The binder covers a largely helical surface of a DUF2267 domain-containing protein from Desulfocurvibacter africanus, where nonpolar patches lie among threonines, glutamates and arginines. It is a minibinder of 64 residues. All structures and effects on binding described here are computed predictions, not measurements.

Target sequence: MNFSQFVQRVQERSSAPSREASTTAAISVLTTLSERISRGQRLNLSAQLPNELKPPFMTDDRQEGFGVEEFVRRVQGRCGVEHDEAAALSRAVLGTLNEAIAPGEIDDVASELPKEFDSLLSGNA

Starting binder: DDYAEDIKLAARALRNQIKNLRNGGSRGLYDEEEREHEIGRIIRMLRFLLELAEEEEEEEEEEE

This is the structural model for those sequences.
């Protein structure tokens, strides 16, 4: 899946009003995800994403241990949207990520996350 | 060309994040130190994308 396809799928899965808003959401959610997962998983996901979406995962920062509420709060701040929209955008982007990466890779990501993140991942089809 | 336009769109999205963090889109969401760290990280991401765009432009000019 290339960058244009990724952004289009995010827009189709959400109420984002434009490609620019959908791109902001994609990068914001992936940046927030990169903070919650291990360095090894960052590299694994980066290798499966188009160049425009690799920068969020190109960090040496320590893996953080925040929960789903903090995840959504960070997305909200990065996107400049309300809480419910941030949660919806998170689900849209993570669902698109699941479509973009190899089968079973999303389960590896989920294994690093507390079960409360199922609320953001369970809508993946 | 589509690749160059995609890089520009991604760069604009990163600039939007900086704007949102500065204009209080994160009001009460981050303390000042966290906000500065996030902006610094976004600037590094921007530098990566802009370097990719410059490399593509230089390759196109060499064909003249």
């Amino acid at each position: 899946m290339n960058f244009s396809q990724f952004v289009q799928r995010v827009q189709e899965r959400s109420s984002a009003p434009s490609r620019e808003a959908s791109t902001t959401a994609a990068i914001s959610v992936l940046t927030t995800l990169s903070e919650r997962i291990s360095r090894g998983q960052r590299l694994n996901l980066s290798a499966q994403l188009p160049n425009e979406l690799k920068p969020p995962f190109m960090t040496d920062d320590r893996q953080e241990g925040f929960g789903v509420e903090e995840f959504v709060r960070r997305v909200q701040g990065r996107c400049g949207v309300e809480h419910d929209e941030a949660a919806a955008l998170s689900r849209a982007v993570l669902g698109t990520l699941n479509e973009a990466i190899a089968p079973g890779e999303i389960d590896d990501v989920a294994s690093e996350l507390p079960k409360e993140f199922d609320s953001l991942l369970s809508g993946n089809a | 060309d589509d690749y160059a336009e995609d890089i520009k769109l991604a760069a604009r999205a990163l600039r939007n994040q900086i704007k949102n963090l500065r204009n209080g889109g994160s009001r009460g969401l981050y303390d000042e130190e966290e906000r500065e760290h996030e902006i610094g990280r976004i600037i590094r991401m921007l530098r990566f994308l802009l370097e990719l765009a410059e490399e593509e432009e230089e390759e196109e000019e060499e064909e003249e």

Each round makes two edits to the incumbent, the best binder so far, and they carry forward only if the variant replaces it. Edited residues always belong to the binder.

## Round 1: Asp6 and Gly25

Asp6 touches target Phe3 and Glu52 and hydrogen-bonds to target Ser4, while Gly25 has no lasting contact. What comes of Asp6 to Asn with Gly25 to Pro?

Predicted binding is about the same, so the starting design stays. Asn6 keeps those contacts and trades a like-charge pairing with target Glu52 for a hydrogen bond, while Pro25 grazes target Gly80. The repulsion may have cost little.

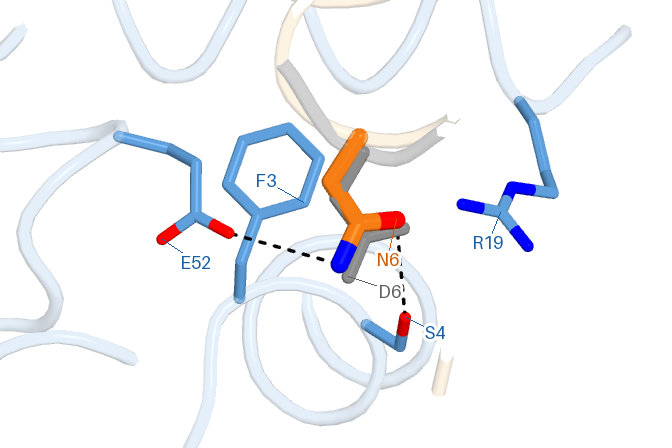
Asp6 to Asn is shown with the old side chain gray, the new one orange, and target Phe3, Ser4, Arg19 and Glu52 blue. Each close-up shows one of several predicted models, with close polar atoms joined by dashes; the text follows the consensus of the predictions, so the two can differ.

## Round 2: Glu34 and Leu52

What follows from Glu34 to Leu and Leu52 to Ile, where Glu34 brushes target Arg73 and Leu52 rests on target Asn51?

The modelled interface holds level, and neither edit is kept. Leu34 finds no regular partner, and Ile52 takes over the contact with target Asn51, which apparently suits either isomer.

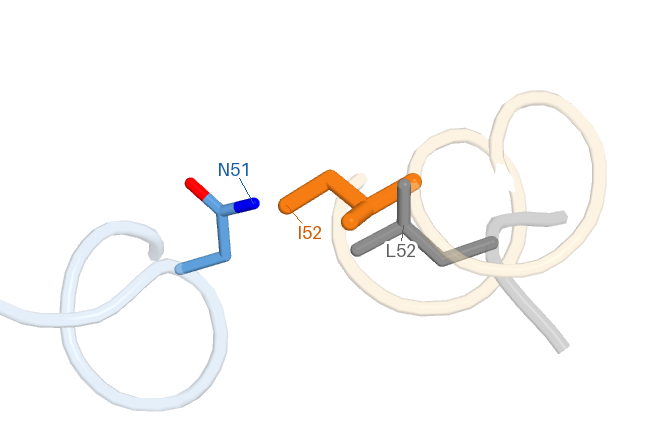
Leu52 to Ile appears beside target Asn51.

## Round 3: Asn16 and Tyr30

Asn16 hydrogen-bonds to target Glu20, and Tyr30 to the backbone of target Arg74. How do Asn16 to Leu and Tyr30 to Glu fare?

They leave predicted binding much as it was, and the incumbent stands. Leu16 lies against target Thr24, Glu30 loses touch, and binder Arg27 gains a salt bridge to target Glu35. The gains may offset the lost bonds.

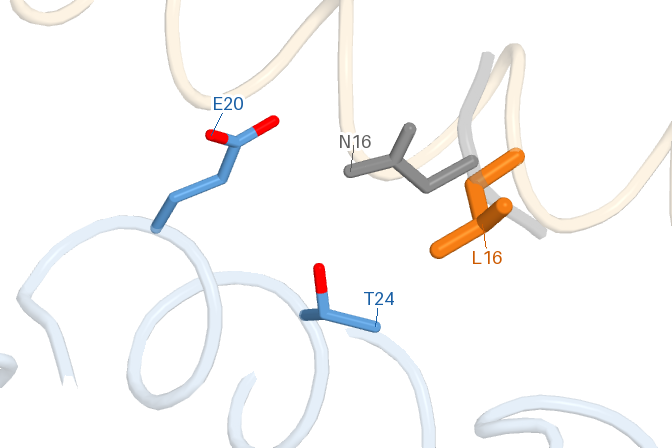
Asn16 to Leu is drawn with target Glu20 and Thr24.

## Round 4: Asp6 and Arg12

In the first helix, Asp6 bonds to target Ser4 and Arg12 forms a salt bridge with target Glu20. What do Asp6 to Phe and Arg12 to Phe do?

The pair is predicted to destabilize the complex and is dropped. The binder cannot be placed reliably, so its new contacts are unknown. Bulky rings may fit poorly among these polar partners, though neither edit can be blamed alone.

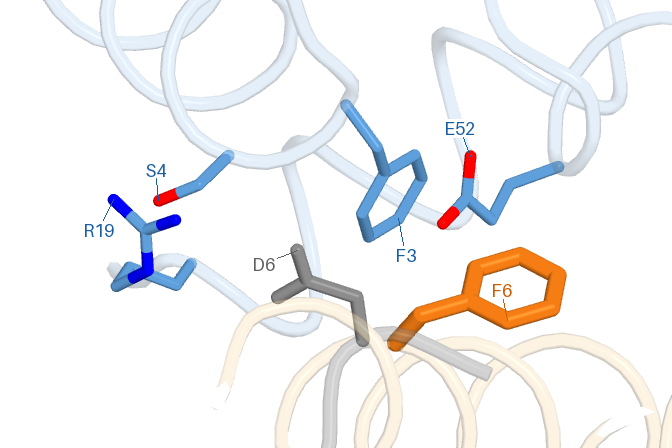
Asp6 to Phe is shown near target Phe3, Ser4, Arg19 and Glu52.

## Round 5: Ala13 and Gln17

What about Ala13 to Gln and Gln17 to Asp, given that Ala13 sits against target Thr23 and Thr24, and Gln17 against target Arg78?

The modelled interface deteriorates sharply, and the incumbent remains. No dependable binding arrangement emerges. Glutamine may be too large for the space alanine fills, although the short, charged Asp17 could also contribute.

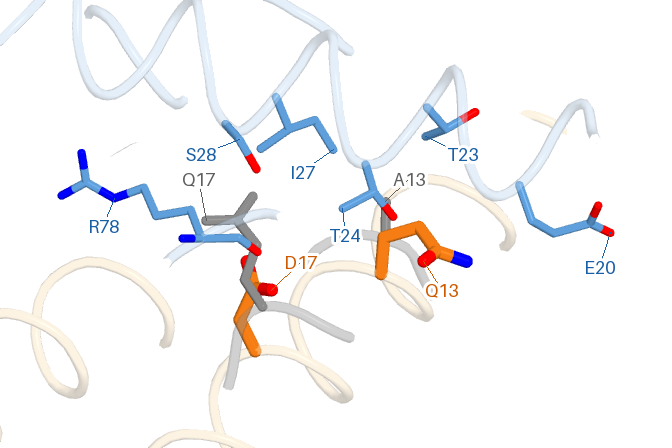
Ala13 to Gln and Gln17 to Asp appear with target Thr23, Thr24, Ile27 and Arg78.

## Round 6: Met45 and Phe48

On the third helix, Met45 covers target Pro55 and Pro56, and Phe48 meets target Pro55 and Met58. Where do Met45 to Trp and Phe48 to Ser lead?

They are predicted to impair binding and are discarded. Trp45 still covers both prolines, but Ser48 makes no lasting contact, and binder Arg41 loses two hydrogen bonds. Lost nonpolar packing at 48 is a plausible cause, as is extra bulk at 45.

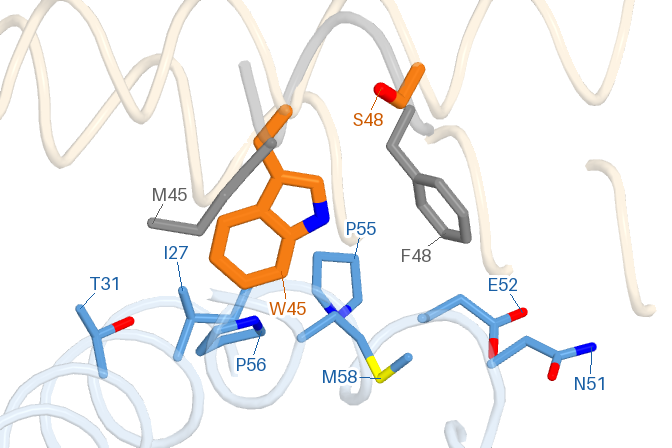
Met45 to Trp and Phe48 to Ser are drawn with target Pro55, Pro56 and Met58.

## Round 7: Tyr3 and Gln17

Tyr3 leans on target Glu52, and Gln17 on target Arg78. How does the complex respond to Tyr3 to Arg and Gln17 to Trp?

Its predicted stability hardly moves, so neither edit stays. Arg3 forms a salt bridge with target Glu52, and Trp17 spans target Ile27, Thr31 and Arg78. The contacts do not explain why no benefit follows.

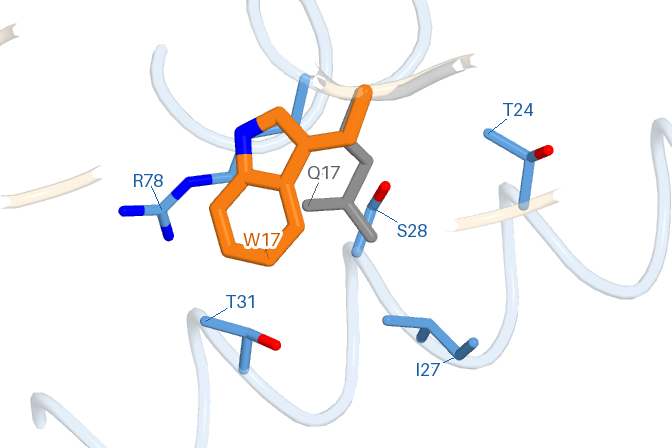
Gln17 to Trp is shown with target Ile27, Thr31 and Arg78.

## Round 8: Asp6 and Ala13

What happens with Asp6 to Val and Ala13 to Gln, replacing residues that touch target Phe3, Ser4 and Glu52, and target Thr23 and Thr24, respectively?

This pair is predicted to destabilize the complex severely and is rejected. The binder's placement is again uncertain. Both variants carrying Gln13 fare very badly, which suggests crowding there, though that edit is never tested alone.

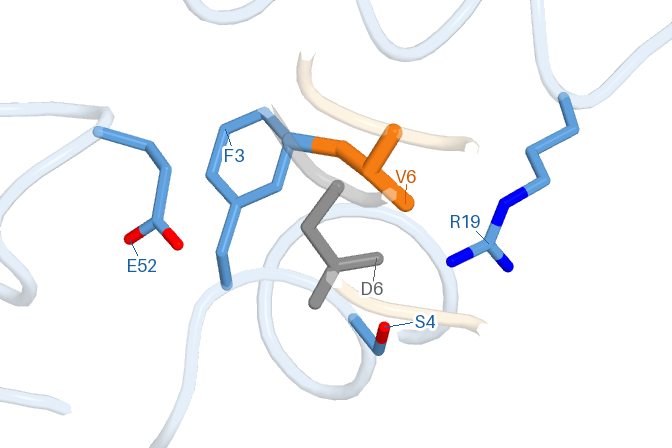
Asp6 to Val appears among target Phe3, Ser4, Arg19 and Glu52.

## Round 9: Ala4 and Leu49

Ala4 has no consistent partner, and Leu49 only skims target Glu52 and Pro55. Do Ala4 to Ile and Leu49 to Met make a difference?

Predicted binding is essentially unchanged, and the incumbent holds. Ile4 remains unengaged, while Met49 settles more fully against both target residues, perhaps too modest a gain to matter.

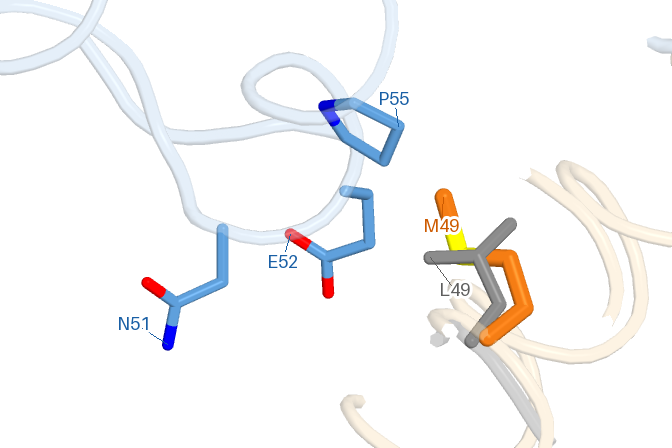
Leu49 to Met is drawn beside target Asn51, Glu52 and Pro55.

## Round 10: Asp2 and Asn16

What results from Asp2 to Glu and Asn16 to Thr, when Asp2 lacks a stable contact and Asn16 bonds to target Glu20?

The modelled interface neither improves nor deteriorates, and the edits are set aside. Glu2 stays free, and Thr16 only brushes target Glu20, Thr24 and Arg78. As in round 3, the asparagine's hydrogen bond looks dispensable.

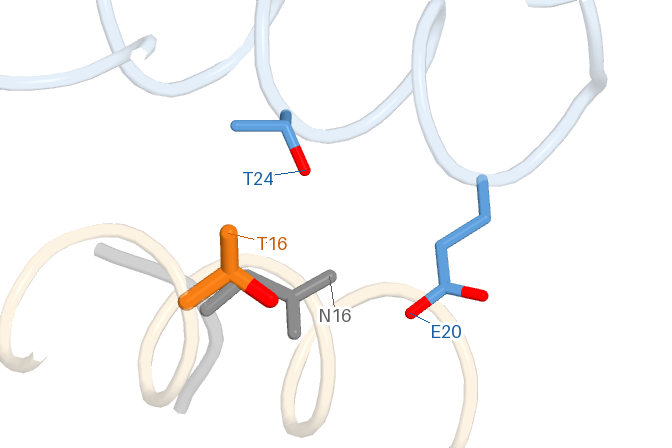
Asn16 to Thr is shown beside target Glu20 and Thr24.

## Round 11: Leu9 and Leu14

Leu9 nestles among target Phe3, Arg19, Glu20 and Thr23, and Leu14 just reaches target Ile27. How do Leu9 to Thr and Leu14 to Lys turn out?

They are predicted to impair binding greatly and are not kept. Without a trustworthy model of the complex, the cause is uncertain. Threonine is shorter and less suited to a helix, and lysine may bring charge into a nonpolar spot.

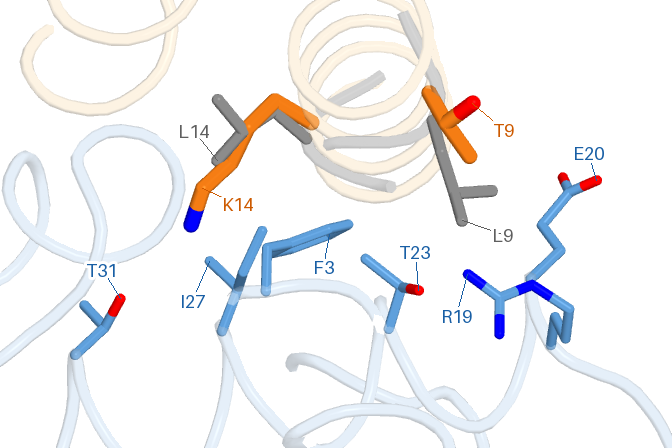
The variant with Leu9 to Thr and Leu14 to Lys is laid onto the incumbent's pose, near target Phe3, Arg19, Thr23 and Ile27.

## Round 12: Arg12 and Tyr30

Arg12 pairs with target Glu20, and Tyr30, in a loop, bonds to the backbone of target Arg74. What do Arg12 to Gln and Tyr30 to Trp bring?

Little changes in predicted binding, so the incumbent continues. Gln12 scarcely reaches target Glu20, while Trp30 lies against target Arg74 and Arg78. Either the lost polar contacts matter little or the new packing compensates.

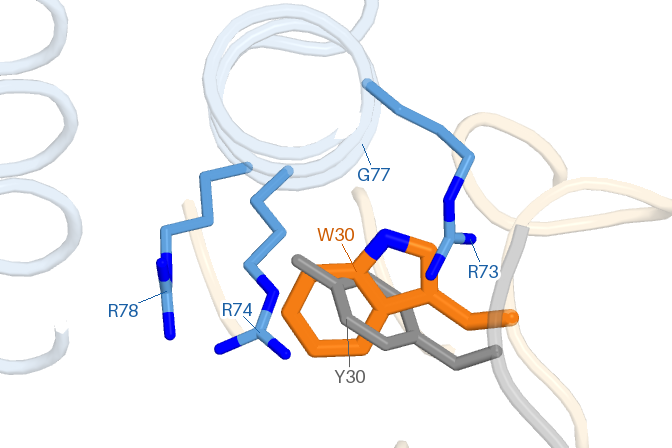
Tyr30 to Trp appears with target Arg73, Arg74, Gly77 and Arg78.

## Round 13: Leu9 and Tyr30

What if the edits are Leu9 to Gln and Tyr30 to Phe, altering the packing around target Phe3 and the backbone bond to target Arg74?

The complex is predicted to be about as stable, and neither is adopted. Gln9 still touches target Phe3, Arg19 and Thr23 and hydrogen-bonds to that arginine, while Phe30 rests on target Arg74. Position 9 seems to accept a polar side chain with enough reach.

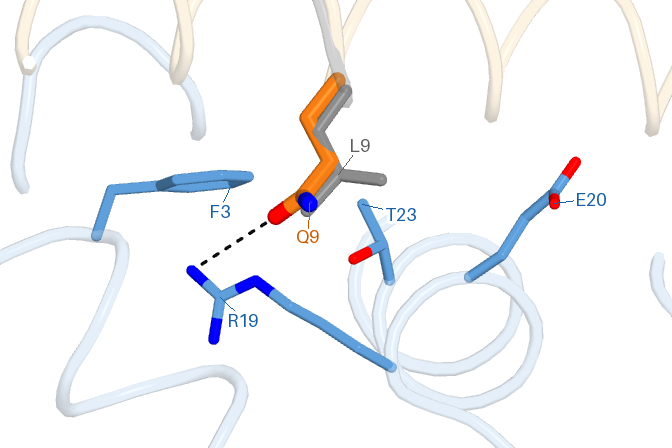
Leu9 to Gln is drawn among target Phe3, Arg19, Glu20 and Thr23.

## Round 14: Arg12 and Asn20

Arg12 bridges to target Glu20, and Asn20 bonds to the backbone of target Arg78 and Cys79. What is the effect of Arg12 to Asn with Asn20 to Leu?

Modelled binding stays level, leaving the incumbent in place. Asn12 disengages and Leu20 only skims target Gly77 through Gly80. New links elsewhere, including binder Arg41 to target Asp61, may make up the difference.

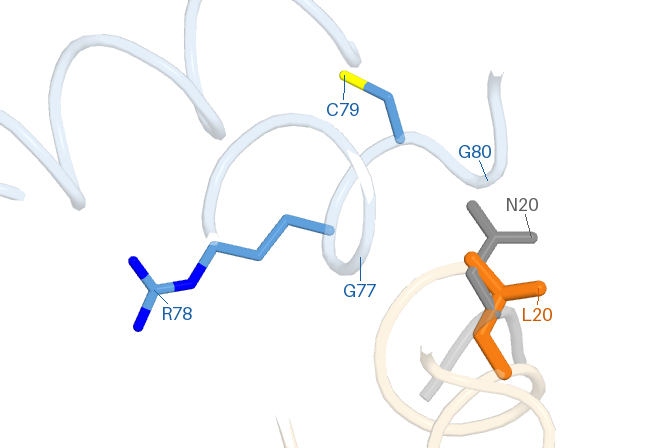
Asn20 to Leu is shown beside target Gly77, Arg78, Cys79 and Gly80.

## Round 15: Glu38 and Phe48

Glu38 forms a salt bridge with target Arg78 but lies near the like-charged target Glu35, while Phe48 covers target Pro55 and Met58. How do Glu38 to Met and Phe48 to Ile fare?

The modelled interface improves, and this variant becomes the incumbent. Met38 lies along target Arg78, Ile48 adds target Thr59 to the ring's former contacts, and binder Arg41 gains hydrogen bonds to target Thr31 and Thr59. Relief of repulsion and a better nonpolar fit are both plausible, but their shares cannot be separated.

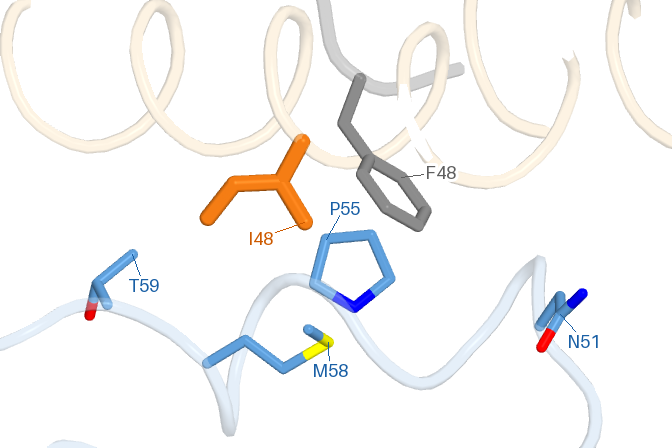
Phe48 to Ile appears with target Asn51, Pro55, Met58 and Thr59.

## Round 16: Arg41 and Met45

Arg41 now has several hydrogen bonds, plus salt bridges to target Glu35 and Asp61, but sits near the positive target Arg78. Met45 touches target Thr31, Pro55 and Pro56. What comes of Arg41 to Lys and Met45 to Ala?

Together they are predicted to stabilize the complex, and both carry forward. Lys41 bonds to target Ser34, Thr59 and the Pro56 backbone and keeps the bridge to Asp61, without the close approach to Arg78. Ala45 touches only target Pro55. The smaller pair may ease repulsion and crowding while preserving much of the polar network.

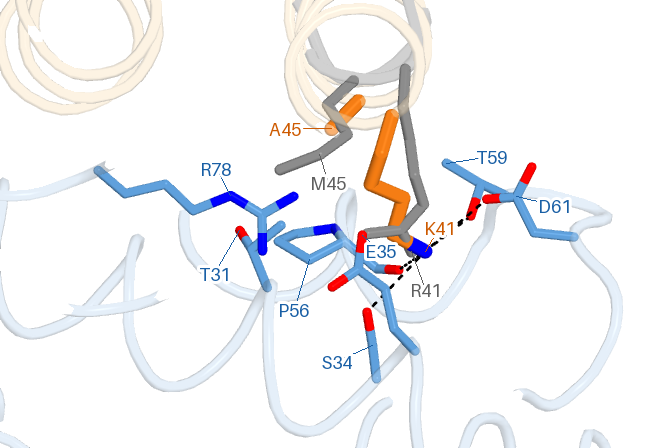
Arg41 to Lys and Met45 to Ala are drawn with target Ser34, Glu35, Pro56, Thr59 and Asp61.

## Round 17: Arg12 and Gln17

With Arg12 now resting on target Glu20, and Gln17 on target Ser28 and Arg78, what do Arg12 to Leu and Gln17 to Asn change?

Predicted binding is about even with the incumbent's, so they are passed over. Both new side chains keep the same partners, which probably accounts for the similar result.

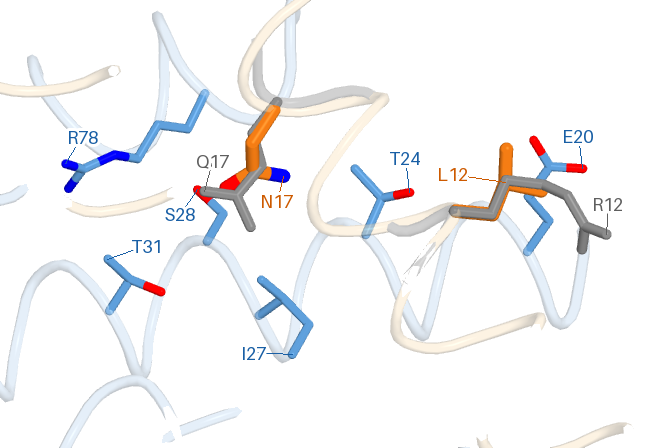
Gln17 to Asn and Arg12 to Leu are shown with target Glu20, Ser28 and Arg78.

## Round 18: Gln17 and Tyr30

Gln17 meets target Ser28 and Arg78, and Tyr30 now bonds to the backbone of target Arg73 and Gly77. Where do Gln17 to Met and Tyr30 to Phe lead?

They are predicted to improve binding and join the incumbent. Met17 adds target Ile27 and Thr31 to its partners, while Phe30 stays against target Arg73 and Gly77 without the hydrogen bonds. Flexible nonpolar packing at 17 may help. However, Trp17 reaches similar residues without a gain, and the earlier variant with Phe30 differs in other ways, so neither edit earns sole credit.

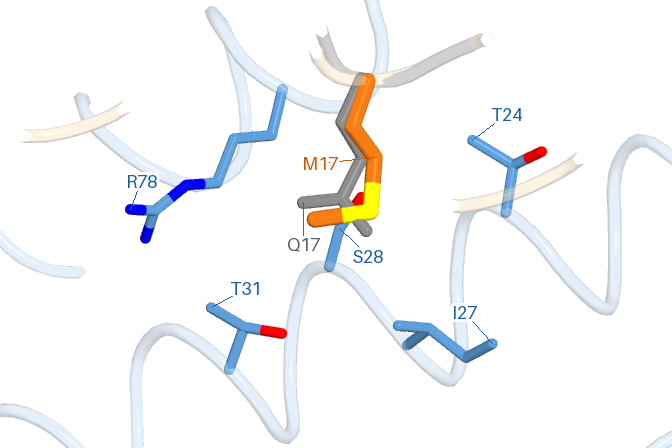
Gln17 to Met appears among target Ile27, Ser28, Thr31 and Arg78.

## Round 19: Leu14 and Leu52

Leu14 contacts target Ile27, and Leu52 grazes target Asn51, Pro55 and Met58. What follows from Leu14 to Met and Leu52 to Tyr?

The modelled interface is no better or worse, and the incumbent is retained. Met14 keeps its partner and Tyr52 lies on target Asn51 and Pro55, but packing lost elsewhere may cancel any gain.

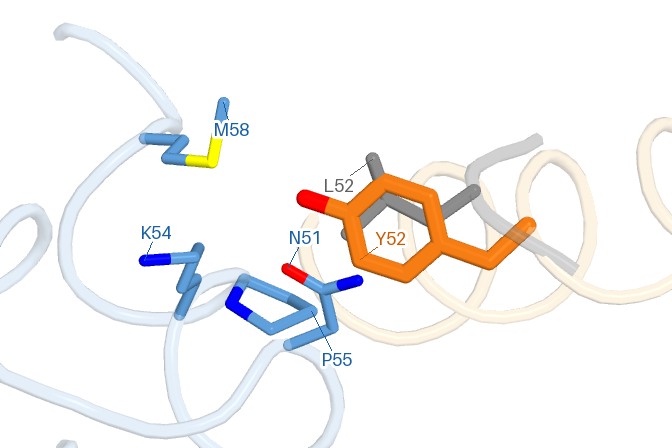
Leu52 to Tyr is drawn beside target Asn51, Lys54, Pro55 and Met58.

## The resulting design

The best design comes from round 18 and is predicted to improve binding greatly over the start. It carries Gln17 to Met, Tyr30 to Phe, Glu38 to Met, Arg41 to Lys, Met45 to Ala and Phe48 to Ile, and its interface is modelled with confidence.

Final binder: DDYAEDIKLAARALRNMIKNLRNGGSRGLFDEEEREHMIGKIIRALRILLELAEEEEEEEEEEE

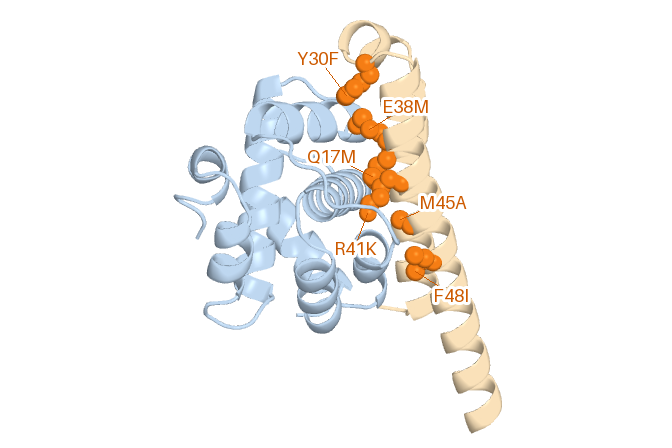
The whole final complex is shown with the target pale blue, the binder pale orange and the side chains that differ from the start as orange spheres.

## What does this target want from a binder?

Along the binder's first helix, the predictions favor a small polar residue at 6 near target Ser4, leucine or glutamine at 9 beside target Phe3, and alanine at 13 against target Thr23 and Thr24. They also favor nonpolar residues over target Ile27, with leucine or methionine at 14 and methionine at 17. In the loop, phenylalanine at 30 suits target Arg73 and Gly77.

On the third helix, they favor methionine at 38 along target Arg78 and lysine at 41 among target Ser34, Thr59 and Asp61. Alanine at 45 and isoleucine at 48 suit the patch around target Pro55. Positions 12, 16 and 52 accept several side chains with little predicted effect.

Because the edits come in pairs, the warnings apply to combinations. The predictions disfavor glutamine at 13 with either partner tried, phenylalanines at both 6 and 12, threonine at 9 with lysine at 14, and tryptophan at 45 with serine at 48. Overall, they favor nonpolar side chains of modest bulk around a well-placed lysine.